Target, a bacterial type II toxin-antitoxin system RelE/ParE family toxin: MYEVIFTRRARKAMSRYPRREYERVLQAIEGLAEDPRPAGARKMRGTGHLEERRIRVGRDYRVIYRIDDEAQDVLILEAGHRQGIY

Starting antibody Fv: VH: EVQLVESGPALVKPTQTLTLTCSFSGFSVSSKTVYVSWIRQPPGKALEWLALIPLPGSSNYITYSSSLKTRLTISKDTSKSQVVLTMTNMDPVDTATYYCARARRSFLARTLTLDLWGRGTLVTVSS VL: QPVLTQPPSASGTPGQRVTISCSGSSSNIGGFVVSWYQQVPGTAPKLLIYGEDYFRSGVPDRFSGSKSATSASLAISGLQSEDEADYYCAAQGSSLSGRFVFGGGTKLTVL

Predicted starting complex, target first:
Amino acid sequence: MYEVIFTRRARKAMSRYPRREYERVLQAIEGLAEDPRPAGARKMRGTGHLEERRIRVGRDYRVIYRIDDEAQDVLILEAGHRQGIY
Amino acid sequence: EVQLVESGPALVKPTQTLTLTCSFSGFSVSSKTVYVSWIRQPPGKALEWLALIPLPGSSNYITYSSSLKTRLTISKDTSKSQVVLTMTNMDPVDTATYYCARARRSFLARTLTLDLWGRGTLVTVSS
Amino acid sequence: QPVLTQPPSASGTPGQRVTISCSGSSSNIGGFVVSWYQQVPGTAPKLLIYGEDYFRSGVPDRFSGSKSATSASLAISGLQSEDEADYYCAAQGSSLSGRFVFGGGTKLTVL
Repeated sequence: MYEVIFTRRARKAMSRYPRREYERVLQAIEGLAEDPRPAGARKMRGTGHLEERRIRVGRDYRVIYRIDDEAQDVLILEAGHRQGIY
Repeated sequence: EVQLVESGPALVKPTQTLTLTCSFSGFSVSSKTVYVSWIRQPPGKALEWLALIPLPGSSNYITYSSSLKTRLTISKDTSKSQVVLTMTNMDPVDTATYYCARARRSFLARTLTLDLWGRGTLVTVSS
Repeated sequence: QPVLTQPPSASGTPGQRVTISCSGSSSNIGGFVVSWYQQVPGTAPKLLIYGEDYFRSGVPDRFSGSKSATSASLAISGLQSEDEADYYCAAQGSSLSGRFVFGGGTKLTVL
């Protein structure tokens, strides 16, 4: 089971979400602890052993994260609204 | 299920050698980022770090508290999922709860954190 | 060996902001990564913050950390009764294998 870690930036961004959207995004992020590569997770800037992926949550939210299989970490790099409203 | 469990005597007489075993489960011993650490806490007092050993690789990277290093030895047997701490010449001031903990290097590879702790075992040193 | 100094106690009422400091005896804590641990009485400590900028899942967003060249701080905003605990800062030494150093701990009371 992977440890999920938040950057200060991602945590601050999520704190501004409406409560219902915060809970949806957080639940999706917590799912990455069990499966860091869920269906629909899109590989982003993968270079060799450094893997970044994106998941979408609902229509308007996305989470960009990094997987380190050796350390068993998932680092939440960004959590954002598609149009930057929050 | 990821766990660490400390075991050893509850009572030790002054001058004796204390031997504590940390039995761990549920995490890989092959990761270069995983260590086991021992920490103690005298009743009502602060945490005091004792020792650190990497689970994989060479014992050359073992570190000890500078003030206690002449009394401490840490070793591992990864085939048994165990880490052993010995502390010689016990004294009543060494009465404490002794914890083993998993130490992991963050993906930044610059520091260690103690991200999983055993429940601790109280060791009393008294005649 | 470096010494990390914390106030022995801190207190606040529910809803207040409380700050717990962690300072180094030899001046330059800025070269170390400082982590924070919470210990509820009768239990083992648990990790709250990886350094200043990284947070474990499940840590409430009212907890935050900061660091300067000479000190680190844990801040708790919107203080709640369940935040009553002992808090420890910790740093790893500058050597390659590094020694761990804990601060003296701060007992936080929620009035």

The site comprised strand residues E3 to T7, L50, R66 to D68, Q72, D73 and L75, helical residues R8, R11, S15 and E30, and loop residues H49, E70 and A71. Target residues carry no prefix, whereas H: and L: mark the antibody's heavy and light chains, each numbered sequentially. All structures and binding outcomes were computed rather than measured. Each variant was compared with the parent sequence, the best design up to that point.

## Variant 1

Binding was evaluated for L:R56->N in CDR-L2, which was predicted to hurt it. Neither this variant nor the starting design could be placed reliably on the target, so contacts offered no explanation. L:R56 was retained.

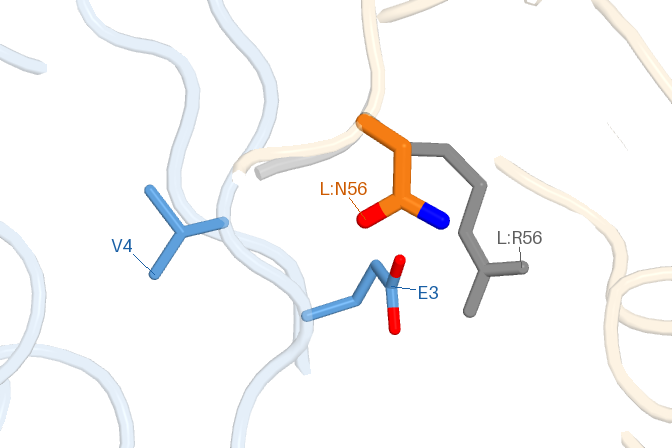
L:R56->N is shown with target E3 and V4, with the old side chain gray, the new one orange and target residues blue. In every panel, a dashed line is a polar contact in that particular model; a bond that most other predictions lack is treated as absent in the text.

## Variant 2

H:S106->H in CDR-H3, together with L:F55->Y in CDR-L2, raised predicted affinity. A defined pose emerged, in which H:H106 hydrogen-bonded to D73, while L:Y55 paired backbone to backbone with F6 and lay against R8 and R11. Histidine reaches farther than serine, and an aromatic ring suits arginine's flat, charged end, but neither substitution could be credited alone. Both entered the parent sequence.

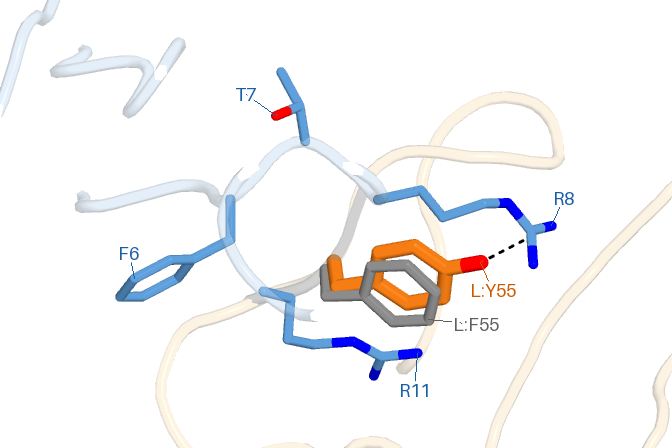
L:F55->Y is shown with target F6, T7, R8 and R11.

## Variant 3

The combined effect of H:R104->Y in CDR-H3 and L:Y55->A was a large reduction in predicted binding. H:R104 had formed salt bridges with E3 and D73 and a hydrogen bond to the A71 backbone. The variant lacked both that charge and the ring beside R8 and R11, and its pose was uncertain. Either loss could have been responsible, and neither substitution was kept.

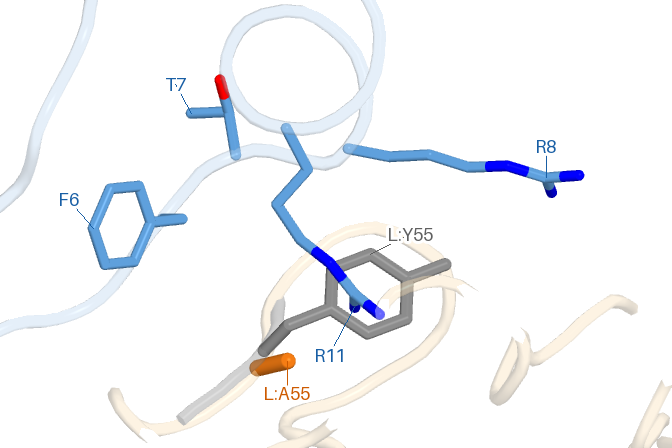
L:Y55->A is shown with target F6, T7, R8 and R11.

## Variant 4

Applied to the parent sequence, L:R56->Q strongly disfavored modelled binding and was dropped. L:R56 had formed a salt bridge with E3. Glutamine is polar but shorter and uncharged, which probably explained why no reliable pose remained.

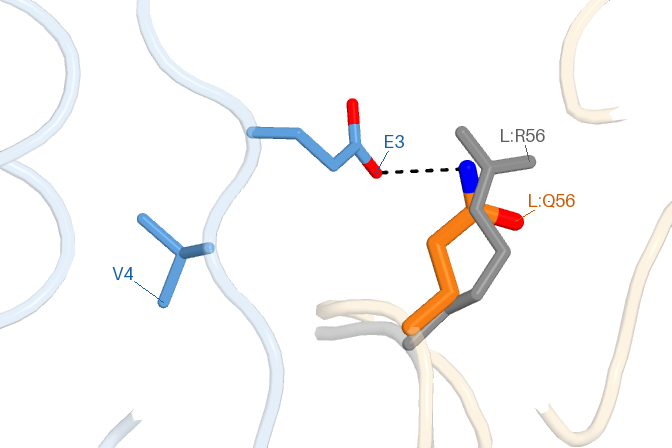
L:R56->Q is shown with target E3 and V4.

## Variant 5

The variant combining H:T33->A in CDR-H1 with L:Y55->Q was predicted to bind much worse. H:T33 had rested against E70, and L:Y55 against R8 and R11. The variant had no dependable pose, and the two effects could not be separated. The parent sequence stood.

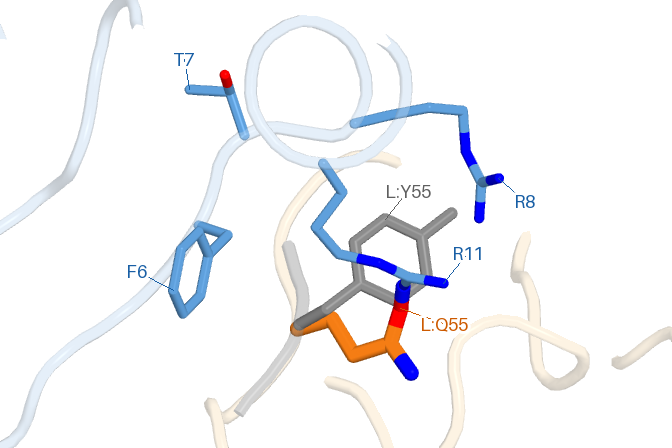
L:Y55->Q is shown with target F6, T7, R8 and R11.

## Variant 6

With L:R99->V in CDR-L3, predicted binding ranked alongside that of the parent sequence. Neither residue touched the target consistently, which probably accounted for the tolerance. Elsewhere, H:T33 gained contact with A71 and L:Y54 with I5, while H:F107 lost contact with D73. The substitution was not adopted.

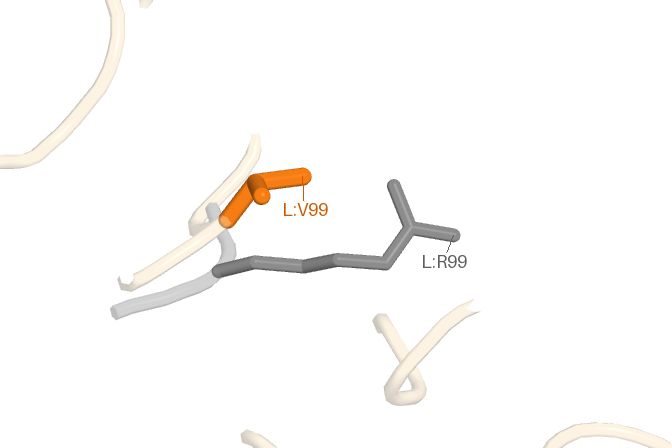
L:R99->V is shown, with no target residue near enough to be drawn.

## Variant 7

Evaluation of L:D53->F in CDR-L2 indicated weaker predicted binding, and it was rejected. L:D53 had lain against R8, where a negative charge could be favorable even without a salt bridge. Phenylalanine removed that charge and added bulk, and the pose became uncertain.

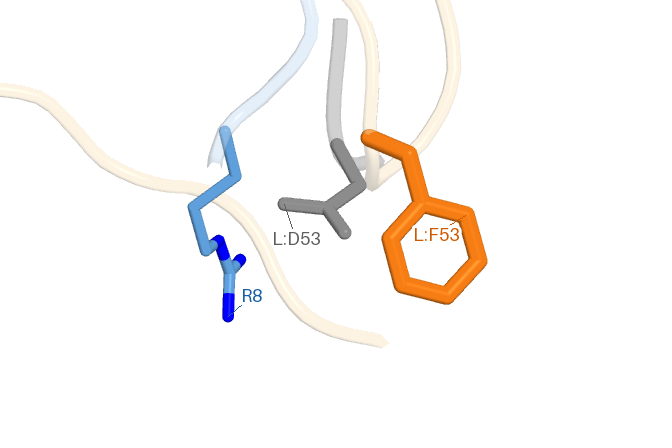
L:D53->F is shown with target R8.

## Variant 8

For L:D53->W, predicted affinity fell sharply. The contact between L:D53 and R8 again gave way to an unresolved pose. The larger penalty with the larger ring suggested crowding, possibly compounded by the missing charge. Aspartate was retained.

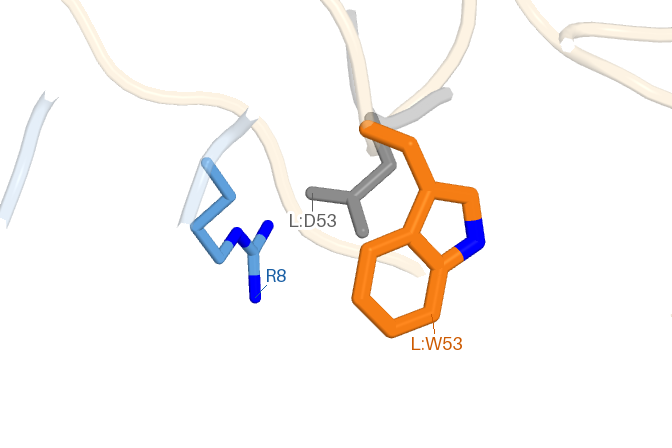
L:D53->W is shown with target R8.

## Variant 9

The effect of the framework substitution L:Y50->K was to reduce predicted binding. L:Y50 had hydrogen-bonded to E3 and packed against I5. Lysine could in principle pair with E3, but no reliable pose was found, perhaps because a flexible chain could not replace a rigid ring holding a hydroxyl in place. Tyrosine stayed.

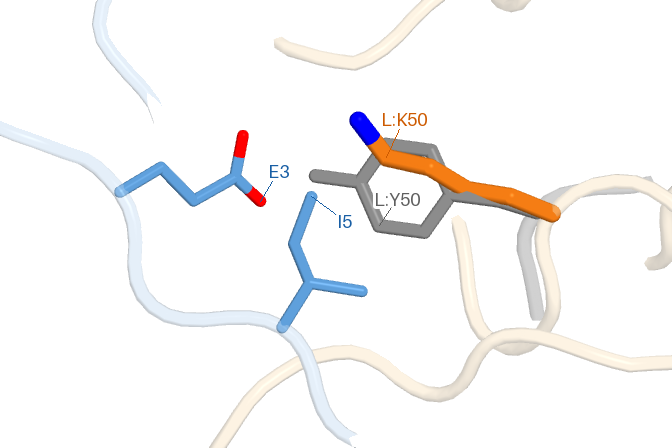
L:Y50->K is shown with target E3 and I5.

## Variant 10

Introduced into the parent sequence, L:R56->S was highly unfavorable for computed binding and was discarded. Like glutamine, serine could not reproduce the salt bridge with E3, and the pose was poorly defined. A neutral polar group thus appeared insufficient here.

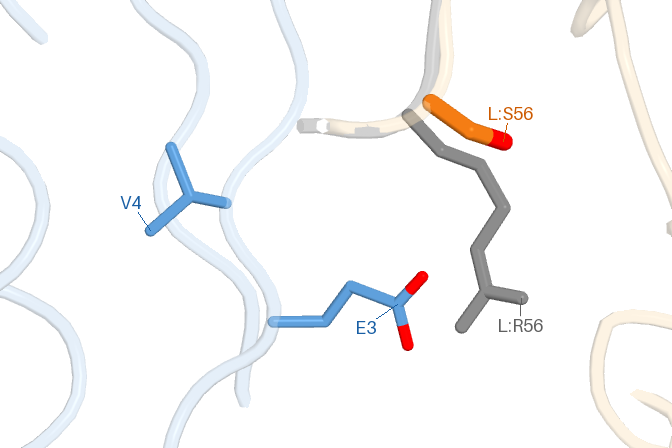
L:R56->S is shown with target E3 and V4.

## Variant 11

The variant carrying H:T33->R and L:R56->N was expected to bind far less well. It placed a long cation where H:T33 had touched E70 and removed the charge paired with E3, leaving no credible pose. The earlier L:R56 results suggested that this removal could suffice, so the effect of H:R33 remained unknown. Neither substitution was carried forward.

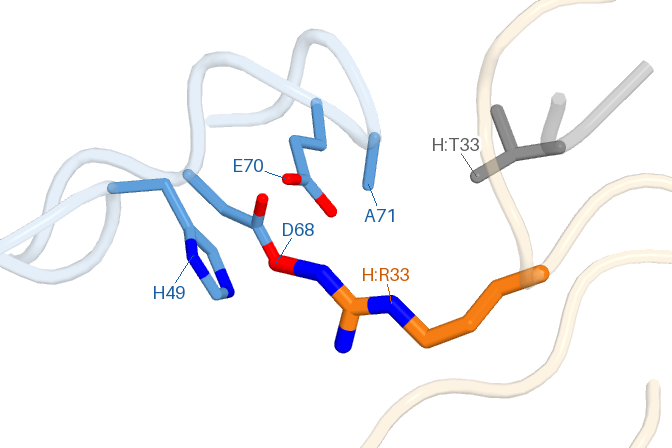
H:T33->R is shown with target H49, D68, E70 and A71.

## Variant 12

With H:L112->V in CDR-H3, the antibody ranked above the parent sequence in predicted binding. Neither leucine nor valine made a persistent target contact. However, H:L108 gained packing against R66 and D68, and L:Y50 against E3, while H:F107 lost its contacts with D68, D73 and L75. The smaller side chain may have let the loop settle differently. This variant became the parent sequence.

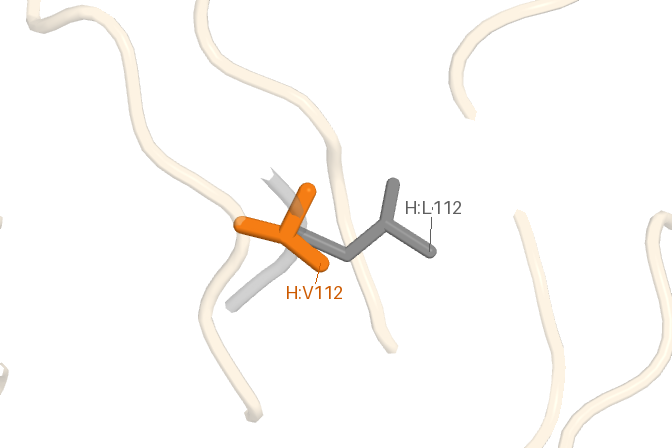
H:L112->V is shown, with no target residue near enough to be drawn.

## Variant 13

Binding was modelled for H:S31->D in CDR-H1, which impaired it severely. H:S31 had hydrogen-bonded to the E70 backbone. Aspartate lacks serine's donor hydroxyl and brought negative charge toward an acidic loop, either of which could explain the loss of a defined pose. Serine was kept.

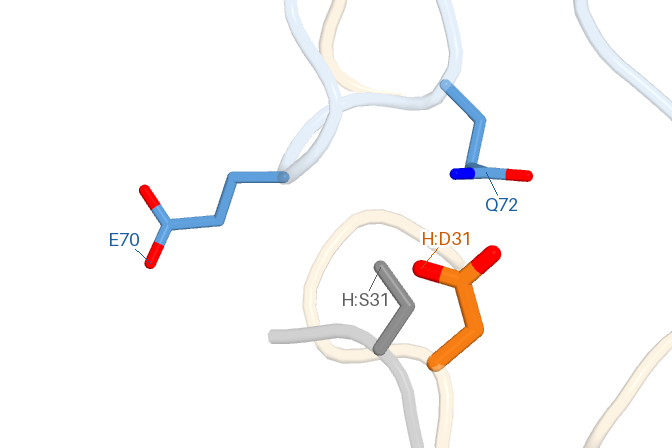
H:S31->D is shown with target E70 and Q72.

## Variant 14

Predicted affinity went down with L:Y50->F. The ring still packed against I5, but the hydrogen bond and packing with E3 disappeared. Elsewhere, hydrogen bonds formed from H:T33 to the E70 backbone and from the L:E52 backbone to R8, while the H:L108 contact with D68 and the L:D61 backbone bond to R11 were lost. The hydroxyl therefore appeared to matter, and tyrosine was retained.

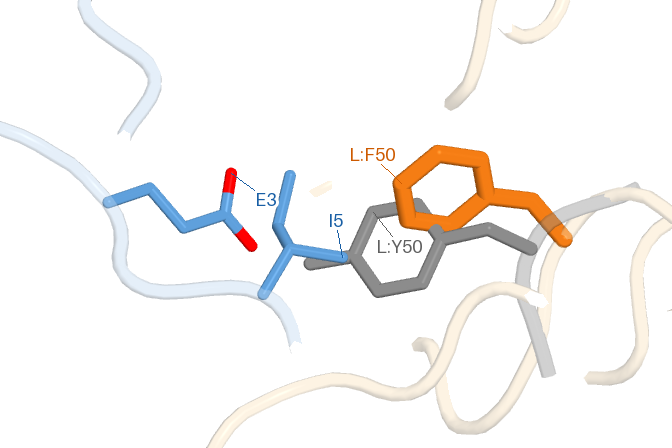
L:Y50->F is shown with target E3 and I5.

## Variant 15

Relative to the parent sequence, H:K32->L in CDR-H1 greatly reduced predicted binding and was rejected. H:K32 had bonded to E70 through its backbone, which leucine shares, so that contact did not explain why the pose became unreliable. Lysine may have supplied a favorable charge near the acidic loop or supported the shape of CDR-H1.

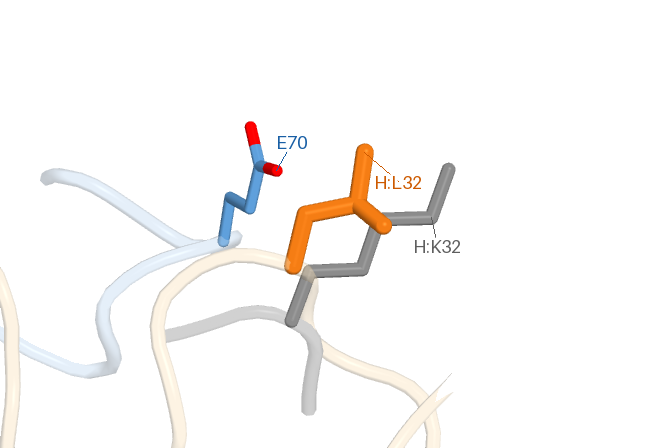
H:K32->L is shown with target E70.

## Variant 16

Applied to the parent sequence, H:A109->I in CDR-H3 strongly favored predicted binding. Alanine had made no lasting contact, whereas isoleucine packed against I5 and L75. The larger, branched side chain probably buried hydrophobic strand surface that a methyl group could not reach. The substitution was carried forward.

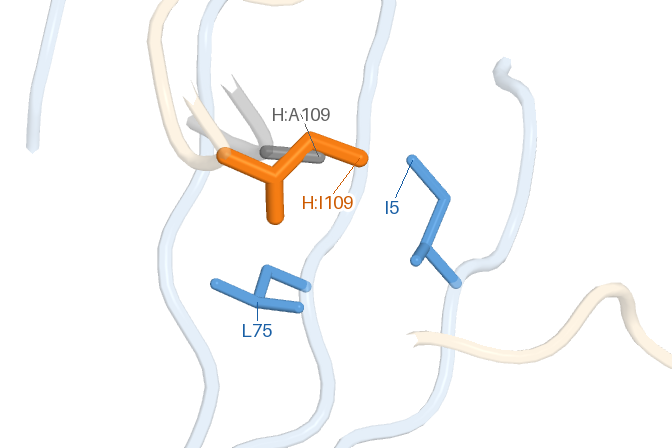
H:A109->I is shown with target I5 and L75.

## Variant 17

The H:T33->A variant was predicted to bind about as well as the parent sequence and was not adopted. Threonine had touched E70 and A71, while alanine kept only the A71 contact. This tolerance pointed to L:Y55->Q as the likelier cause of the loss in variant 5, although the parent sequence had since changed.

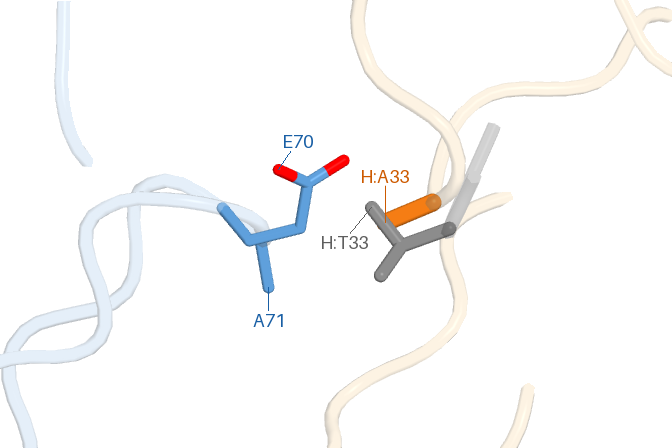
H:T33->A is shown with target E70 and A71.

## Final design and target preferences

The best design overall combined H:S106->H, H:A109->I, H:L112->V and L:F55->Y. Its predicted binding was far better than that of the starting design, and its interface was modelled with moderate confidence.

Final sequence: VH: EVQLVESGPALVKPTQTLTLTCSFSGFSVSSKTVYVSWIRQPPGKALEWLALIPLPGSSNYITYSSSLKTRLTISKDTSKSQVVLTMTNMDPVDTATYYCARARRHFLIRTVTLDLWGRGTLVTVSS VL: QPVLTQPPSASGTPGQRVTISCSGSSSNIGGFVVSWYQQVPGTAPKLLIYGEDYYRSGVPDRFSGSKSATSASLAISGLQSEDEADYYCAAQGSSLSGRFVFGGGTKLTVL

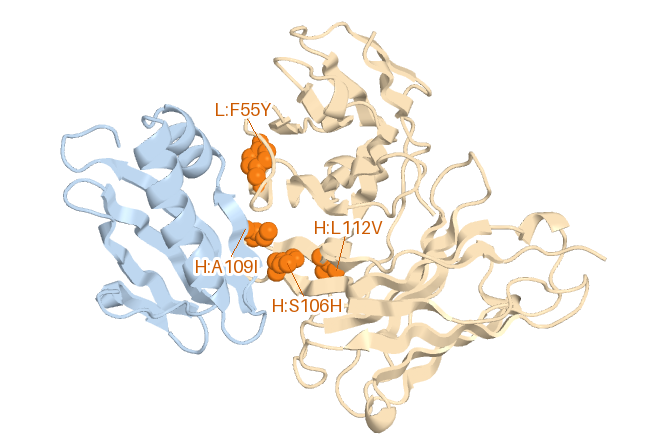
The whole final complex is shown with the target pale blue, the antibody pale orange and side chains that differ from the start as orange spheres.

The predictions favored hydrophobic packing on the target's strands, most clearly a branched aliphatic residue at H:109 against I5 and L75. H:L108 and L:Y54 extended this packing, and valine at H:112 appeared to help indirectly. CDR-L2 paired with the target backbone through L:Y55 at F6 and L:S57 at V4, and the backbones of L:P60, L:D61 and L:F63 bonded to R11.

At the acidic residues, the predictions favored cations and hydrogen-bond donors: arginine at L:56 and tyrosine at L:50 for E3, and serine at H:31 and lysine at H:32 near E70. H:R104 and H:H106 engaged D73, though neither position was varied alone, and H:D115 remained a possible source of repulsion near E3. On the basic helix, the favored arrangement was aspartate at L:53 beside R8 and, less certainly, tyrosine at L:55 against R8 and R11.

H:33 tolerated alanine and L:99 tolerated valine. The predictions argued against neutralizing L:56, replacing the L:50 tyrosine, or placing large aromatics at L:53, aspartate at H:31 or leucine at H:32.